The target was alkylmercury lyase from Actinomycetes.

Target sequence: MDVTVLTVPDCPSLPLVQERLAEALSGQSRIHITHQVVTDHGQAEALGMNGSPTILVNGVDPFAEPGQTPGLACRLYRQDSKLSGAPSVAELRAALAELTSASGAAGT

Starting nanobody, numbered sequentially along the chain: QVQLQESGGGLVQTGGSLRLSCKASGRTSSIKTMAWSRQAPGKQREFVASIILDSDIMYYSGSVKGRFTVSRDNAKETVYLQMNDLKPEDSAVYYCAAAVSSLINDDLSFYDYWGRGTQVTVSS

Computed backbone of the complex, before any changes:
């Protein structure tokens, strides 16, 4: 399973993403994580970056919303009545578990 | 209390491959994450890759994605960096590091122990 974290340079939410991702992956194994810094709008479009930070699981943003456009803008995630710079640990676990189950079913 | 020793550096042509090793010795039972960094002449030291030893969760800089692979031995005392498709910009001293915390983090200040480094030189 591949996880890609896309950010602009010095994204203030990166530490929060890293912390929550570490907690969400507790009990998982053999996960490949890449942090890629994106500075160009064309690159953001090519990578499917929907603001900073974007988290791709096997190349797909599990938190993409209808009408969302690729870009370098600051991205906020809604958690109940609050906004955060990163998905919750629970949201990350759910996204990872869903794609892990699909990959496990296809693999040998 | 923990000593780290890198090996496997050398001279290689562009497009070539090298495998670095880092052996940890001493009081290694507290080590949870091992990592590779590099420093080219006149540049700041930069994170390359890390592995959480108990889970094989691997974390990479985007600059080496798809070309470098971090791994470890069964005893969790040696980590490796397989470097493929080497480019001249990969030329640097490569340093092994270790932390007592499980890390998914490219901030090198979180690492507690450091090796002396091994030189990798990629000729054009």
């Amino acid at each position: 399973m591949d996880v890609t974290v896309l950010t602009v340079p010095d994204c203030p939410s990166l530490p929060l993403v890293q912390e929550r991702l570490a907690e969400a992956l507790s009990g998982q194994s053999r996960i490949h994580i890449t942090h890629q810094v994106v500075t160009d709008h064309g690159q953001a479009e090519a990578l499917g970056m929907n603001g900073s930070p974007t988290i791709l699981v096997n190349g797909v943003d599990p938190f993409a919303e209808p009408g969302q456009t690729p870009g370098l803008a600051c991205r906020l995630y809604r958690q109940d009545s609050k906004l955060s710079g990163a998905p919750s640990v629970a949201e990350l676990r759910a996204a990872l578990a869903e794609l892990t189950s699909a990959s496990g079913a296809a693999g040998t | 209390q923990v000593q780290l020793q890198e090996s496997g550096g050398g001279l290689v042509q562009t497009g070539g491959s090298l495998r670095l090793s880092c052996k940890a010795s001493g009081r290694t039972s507290s080590i949870k994450t091992m990592a590779w960094s590099r420093q080219a002449p006149g540049k700041q030291r930069e994170f390359v890759a890390s592995i959480i030893l108990d889970s094989d969760i691997m974390y990479y800089s985007g600059s080496v994605k798809g070309r470098f692979t971090v791994s470890r031995d069964n005893a969790k005392e040696t980590v490796y960096l397989q470097m493929n498709d080497l480019k001249p910009e990969d030329s640097a001293v490569y340093y092994c590091a270790a932390a007592v915390s499980s890390l998914i983090n490219d901030d090198l200040s979180f690492y507690d122990y450091w090796g002396r480094g091994t030189q990798v030189t990629v000729s054009s």

All structures were predicted, and every effect reported here rests on a computed assessment of the interface rather than a measurement.

Round 1 made the nanobody substitutions I57R, Y59K and N105D. In CDR2, I57 had rested against target L25 and I31, while Y59 had contacted target I33 and H35 and hydrogen-bonded to Q18; N105, in CDR3, had also touched Q18. Computed binding went down sharply, and no reliable pose emerged. Charged side chains probably suited this largely nonpolar patch poorly. The starting design remained the incumbent.

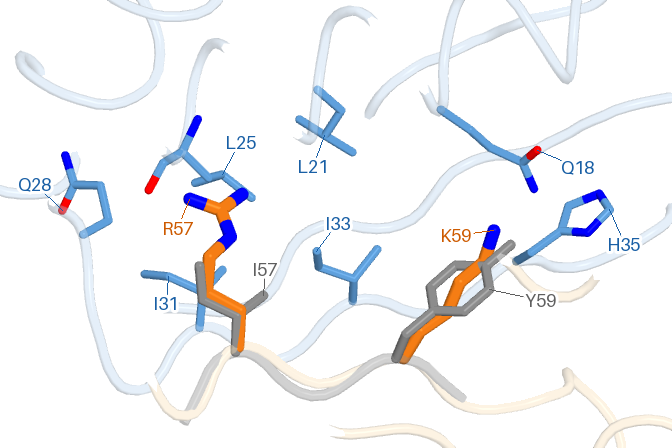
I57R and Y59K on the earlier pose near target Q18, L25, I31 and I33, with old side chains gray, new ones orange and target residues blue. In every panel, a dashed line is a polar contact in that particular model; the text counts only contacts that most of the models share.

Round 2 tried D56E and Y59F. D56 had met target R30 through packing and a backbone hydrogen bond, and Y59 had bridged target Q18, I33 and H35. Predicted binding was improved, and both substitutions were carried forward. E56 formed a salt bridge with R30, perhaps thanks to its longer reach. F59 gave up the Q18 hydrogen bond and lay along target I33, T34 and H35, while I57 gained contact with I33. Either substitution could have supplied the benefit.

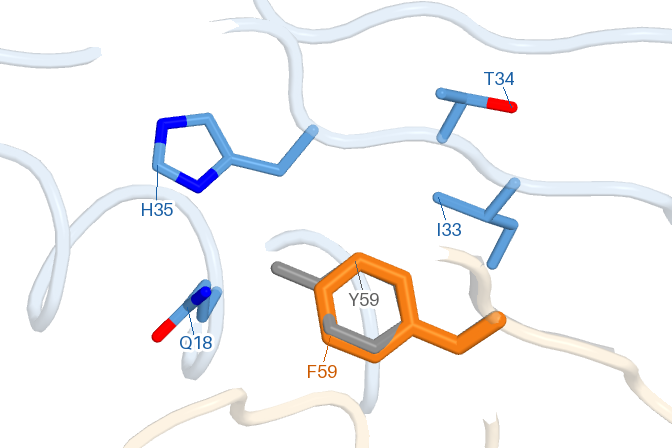
Y59F beside target Q18, I33, T34 and H35.

Round 3 combined S55N and I104L. S55, in CDR2, had made a backbone hydrogen bond to target R30, and I104, in CDR3, had sat against target A22 and I33. The variant underperformed the incumbent in silico. N55 kept the backbone bond and touched target S29, and L104 added target L21. However, the I57–I33 and F59–T34 contacts disappeared, as did the hydrogen bond from binder D106 to target Q18, suggesting that the reshaped side chains had unsettled their neighbors.

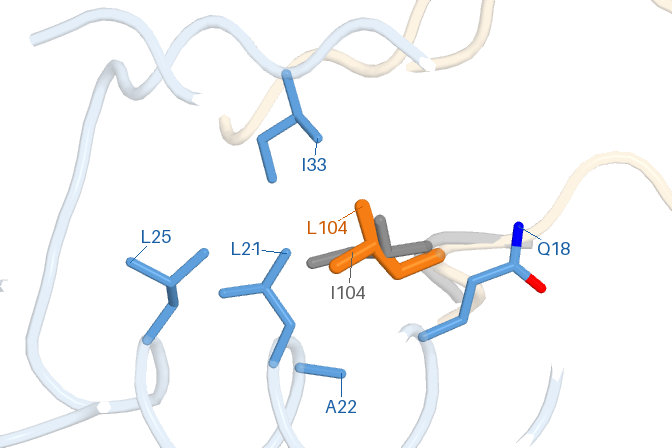
I104L near target L21, A22 and I33.

Round 4 introduced M58Y, F59H and D106L. M58 had touched target R30 and H32 and paired its backbone with I31 and I33. F59 had covered target I33 through H35, and D106 had hydrogen-bonded to target Q18 and H35. The predicted effect was strongly negative, with no dependable placement of the nanobody. Leucine could not supply aspartate's hydrogen bonds, and histidine offered a more polar ring than phenylalanine; either might have contributed.

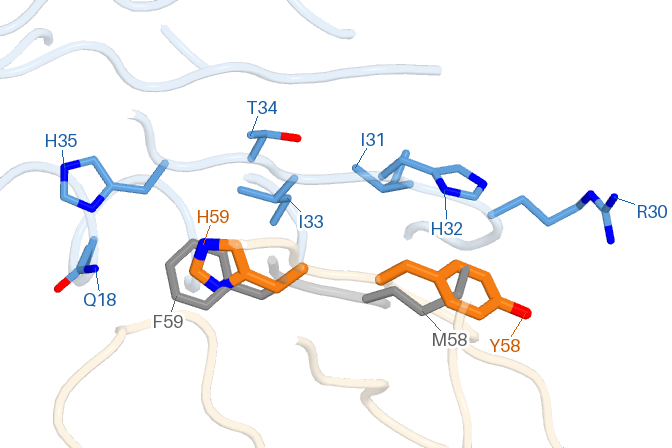
M58Y and F59H along target R30 through H35.

Round 5 changed CDR3 with A99I, V100R and N105S. Neither A99 nor V100 had touched the target consistently, whereas N105 had leaned on target Q18. Computed binding went up, and this variant became the incumbent. I99 and R100 still made no lasting contact, and S105 only grazed Q18. Elsewhere, E56 gained packing against target R30 and F59 lost target T34. These contacts did not explain the gain, though a change in loop shape was possible.

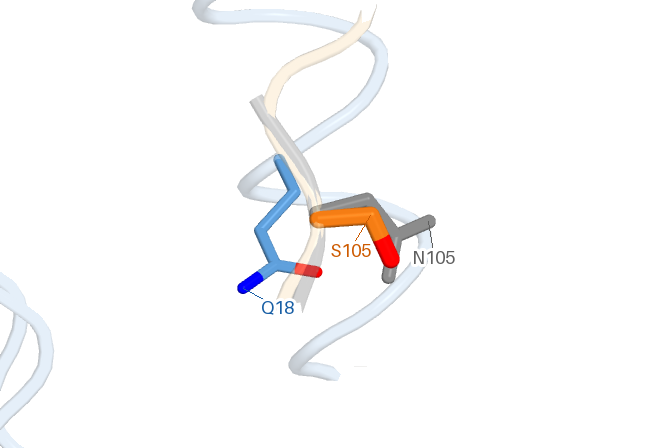
N105S beside target Q18.

Round 6 tested S55N, F59W and I104L. S55 had contacted target S29 and R30, F59 target I33 and H35, and I104 target A22 and I33. Predicted binding was reduced. N55 kept the same partners, W59 additionally reached target V5, L14 and Q18, and L104 again added L21. I57 shifted off target I33 toward L25 and S29. The broader contact brought no net benefit, possibly because the bulkier ring and differently branched leucine disturbed the fit.

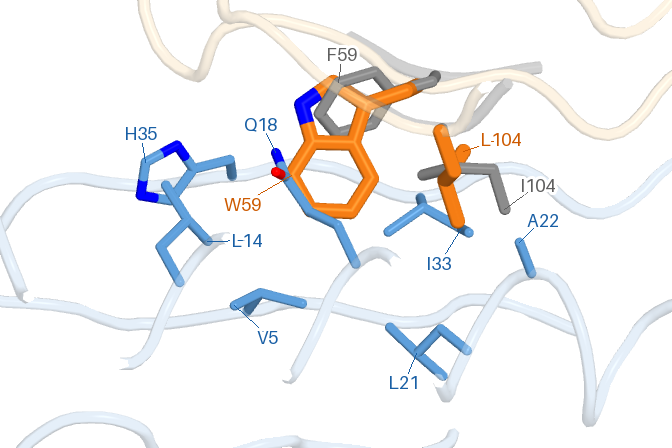
F59W and I104L among target V5, L14, Q18, L21, I33 and H35.

Round 7 paired I104L with S105T. I104 had lain against target A22 and I33, and S105 had just brushed target Q18. The pair was predicted to be severely damaging. L104 once more added target L21, and T105 stayed at the margin of Q18, so the contacts gave little explanation. I104L had now appeared in three weaker predictions, though never alone.

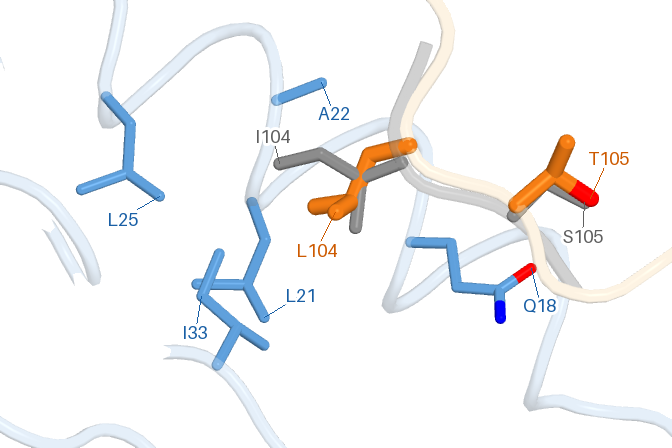
I104L and S105T near target Q18, L21, A22 and I33.

Round 8 made E56R, I57M and S105L. E56 had rested on target R30, I57 on target I31 and I33, and S105 lightly on Q18. Computed binding fell steeply, leaving no trustworthy pose. Placing arginine beside R30 plausibly turned attraction into repulsion, although the other substitutions could also have mattered.

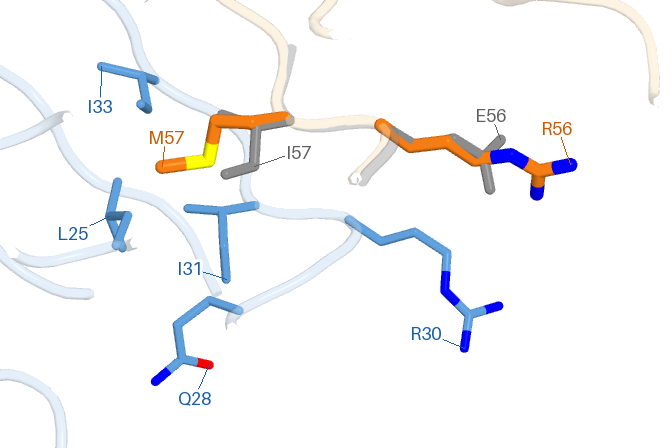
E56R and I57M on the earlier pose near target R30, I31 and I33.

Round 9 tried S55R, S105N and D106I. S55 had adjoined target S29 and R30, S105 had skimmed target Q18, and D106 had hydrogen-bonded to Q18 and H35. The variant underperformed badly in silico, and its placement was uncertain. Asparagine at 105 had been compatible with earlier poses, so suspicion fell on the long cation at 55 and the loss of hydrogen bonding at 106.

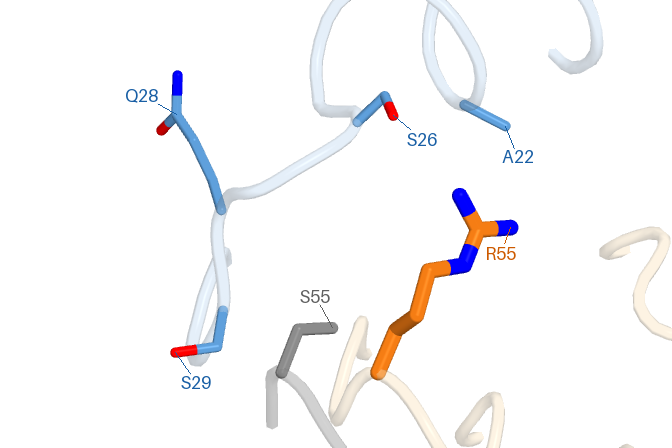
S55R near target A22, S26, Q28 and S29.

Round 10 combined S55T, I57R and F59L. S55 had bordered target S29 and R30, while I57 and F59 together had covered target I31, I33 and H35. Predicted binding was greatly reduced, with no convincing complex. As in round 1, arginine at 57 probably suited the target's isoleucines poorly, and leucine at 59 also removed a flat aromatic face.

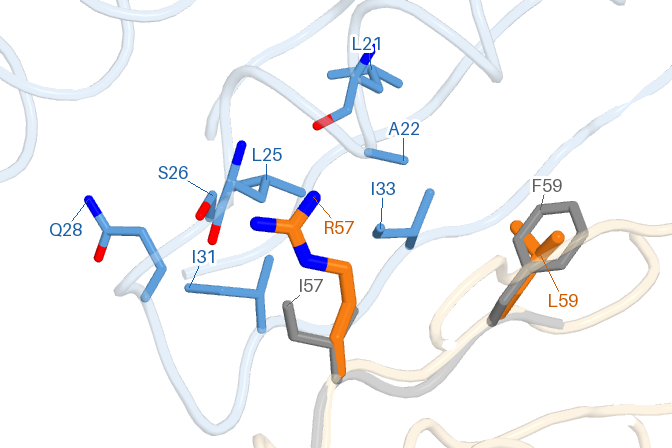
I57R and F59L on the earlier pose near target L25, I31 and I33.

Round 11 introduced F59W, I104V and D106H. F59 had touched target I33 and H35, I104 target A22 and I33, and D106 had bonded to Q18 and H35. The predicted effect was negative and large. W59 spread onto target V5, Q18 and L21, V104 left its former partners for Q18, and H106 bonded only to H35. The S55–R30 backbone bond and I57–I31 contact were lost, suggesting that the altered packing had pulled CDR2 out of position.

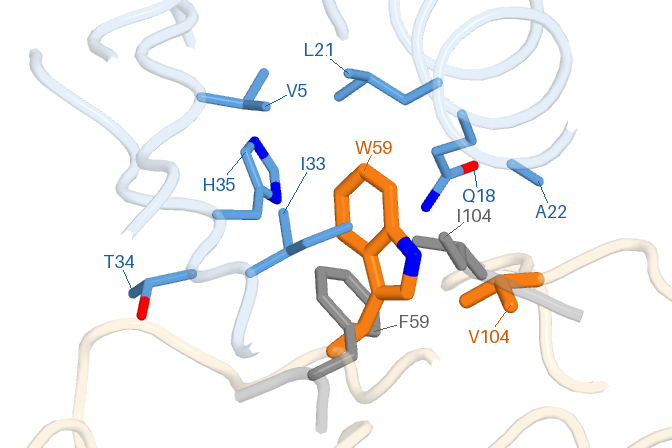
F59W and I104V among target V5, Q18, L21, I33 and H35.

Round 12 tested S55E and F59Y. S55 had met target S29 and R30, and F59 had lain on target I33 and H35. Computed binding went down. E55 kept the backbone bond to R30 but lost S29, and Y59 recovered its original hydrogen bond to target Q18. Together with round 2, this hinted that the hydroxyl offered little advantage, though neither round isolated it.

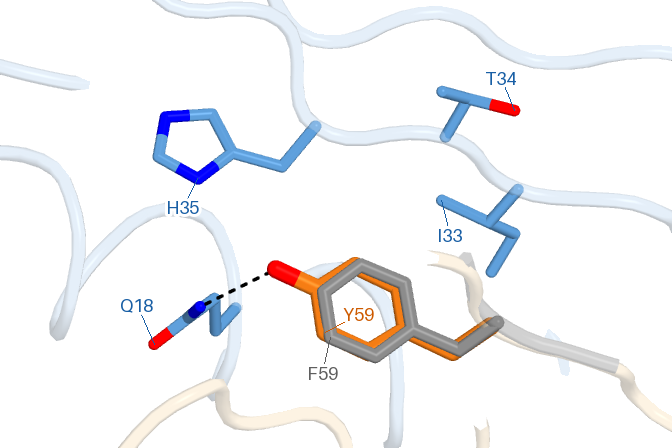
F59Y beside target Q18, I33 and H35.

Round 13 paired S55F with F59H, replacing the serine next to target S29 and R30 and the ring on target I33 and H35. These were predicted to be highly damaging, and the model found no credible pose. Phenylalanine may have crowded the target loop, while histidine would have given I33 a less hydrophobic partner.

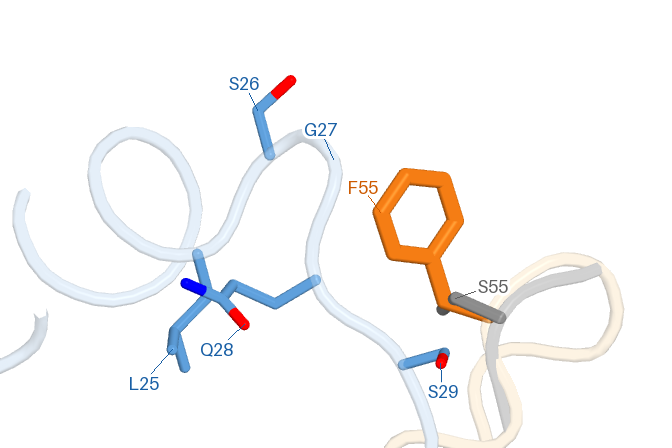
S55F on the earlier pose near target residues L25 through S29.

Round 14 made I104V and S105A. I104 had contacted target A22 and I33, whereas S105 had scarcely reached target Q18. Predicted binding dropped markedly, and no pose could be trusted. Valine, one carbon shorter, may have underfilled the space between the target's helix and strand, although the lost serine hydroxyl could not be excluded as a cause.

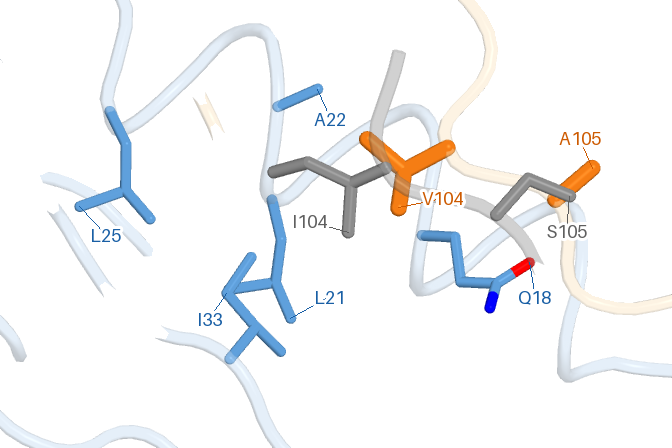
I104V and S105A near target Q18, A22 and I33.

Round 15 tried S55D, I104V and D106S. The old residues had engaged, respectively, target S29 and R30, A22 and I33, and Q18 and H35. The variant fell far below the incumbent in silico and had no reliable pose. Shortening both CDR3 side chains probably weakened packing and hydrogen bonding together; the part played by D55 was unclear.

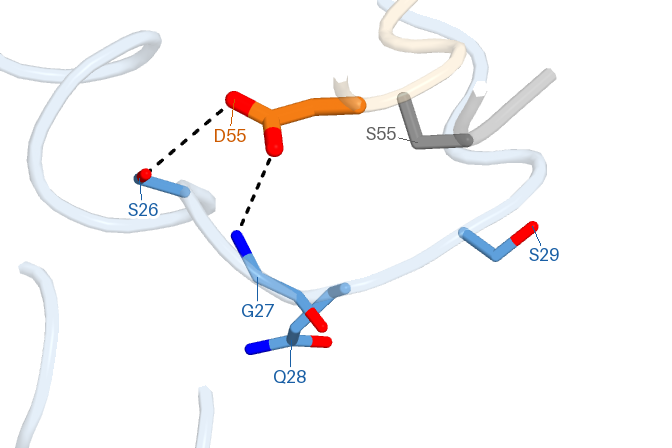
S55D near target residues S26 through S29.

Round 16 combined S55I and D106R. S55 had sat by target S29 and R30, and D106 had hydrogen-bonded to target Q18 and H35. Computed binding went down heavily, and the nanobody adopted a different pose. I55 now touched target V5, L14 and H35, with a backbone hydrogen bond to Q18, while R106 only skirted target S26, G27 and S29. A new hydrophobic side chain and a charge reversal had apparently disfavored the original arrangement.

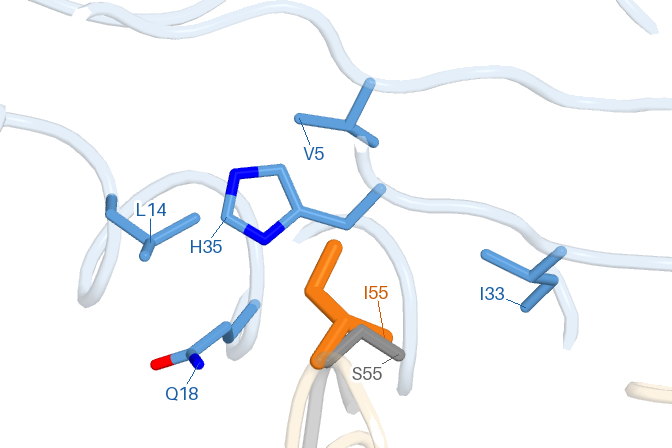
S55I near target V5, L14, Q18 and H35, with the old binder laid onto the new pose.

The best design overall was the round 5 incumbent, carrying D56E, Y59F, A99I, V100R and N105S. Its interface was confidently modelled, and it far outperformed the starting nanobody in silico.

Final sequence: QVQLQESGGGLVQTGGSLRLSCKASGRTSSIKTMAWSRQAPGKQREFVASIILDSEIMFYSGSVKGRFTVSRDNAKETVYLQMNDLKPEDSAVYYCAAIRSSLISDDLSFYDYWGRGTQVTVSS

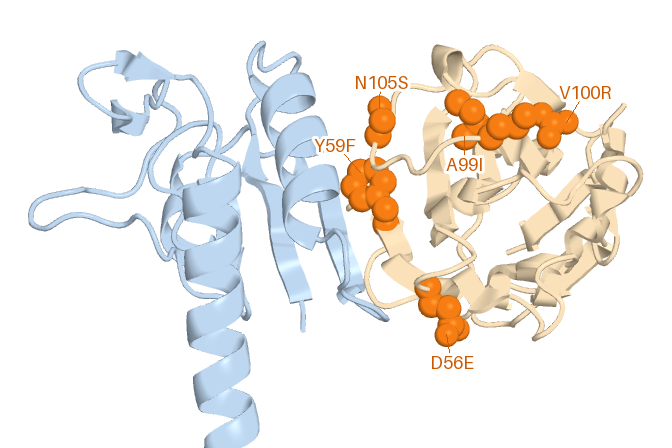
The final complex, with the target pale blue, the nanobody pale orange and side chains differing from the start as orange spheres.

The predictions favored a binder that paired its backbone with the target's I31–H35 strand through M58 and the framework residues Y60 and G62, with S55 bonded to target R30 and K65 resting on target T34. Around this, they favored a small serine at binder position 55, an acid at 56 beside target R30, isoleucine at 57 against target I31 and I33, and phenylalanine at 59 over I33 and H35. In CDR3 they favored isoleucine at 104 against target A22 and I33, and aspartate at 106 for hydrogen bonds to target Q18 and H35. I99, R100 and S105 helped as a set, for unclear reasons.

Because substitutions always came in groups, the individual preferences remained inferences. The predictions argued against larger residues at 55, positive charge at 56, 57 or 59, histidine or tryptophan at 59, leucine or valine at 104, and replacing D106.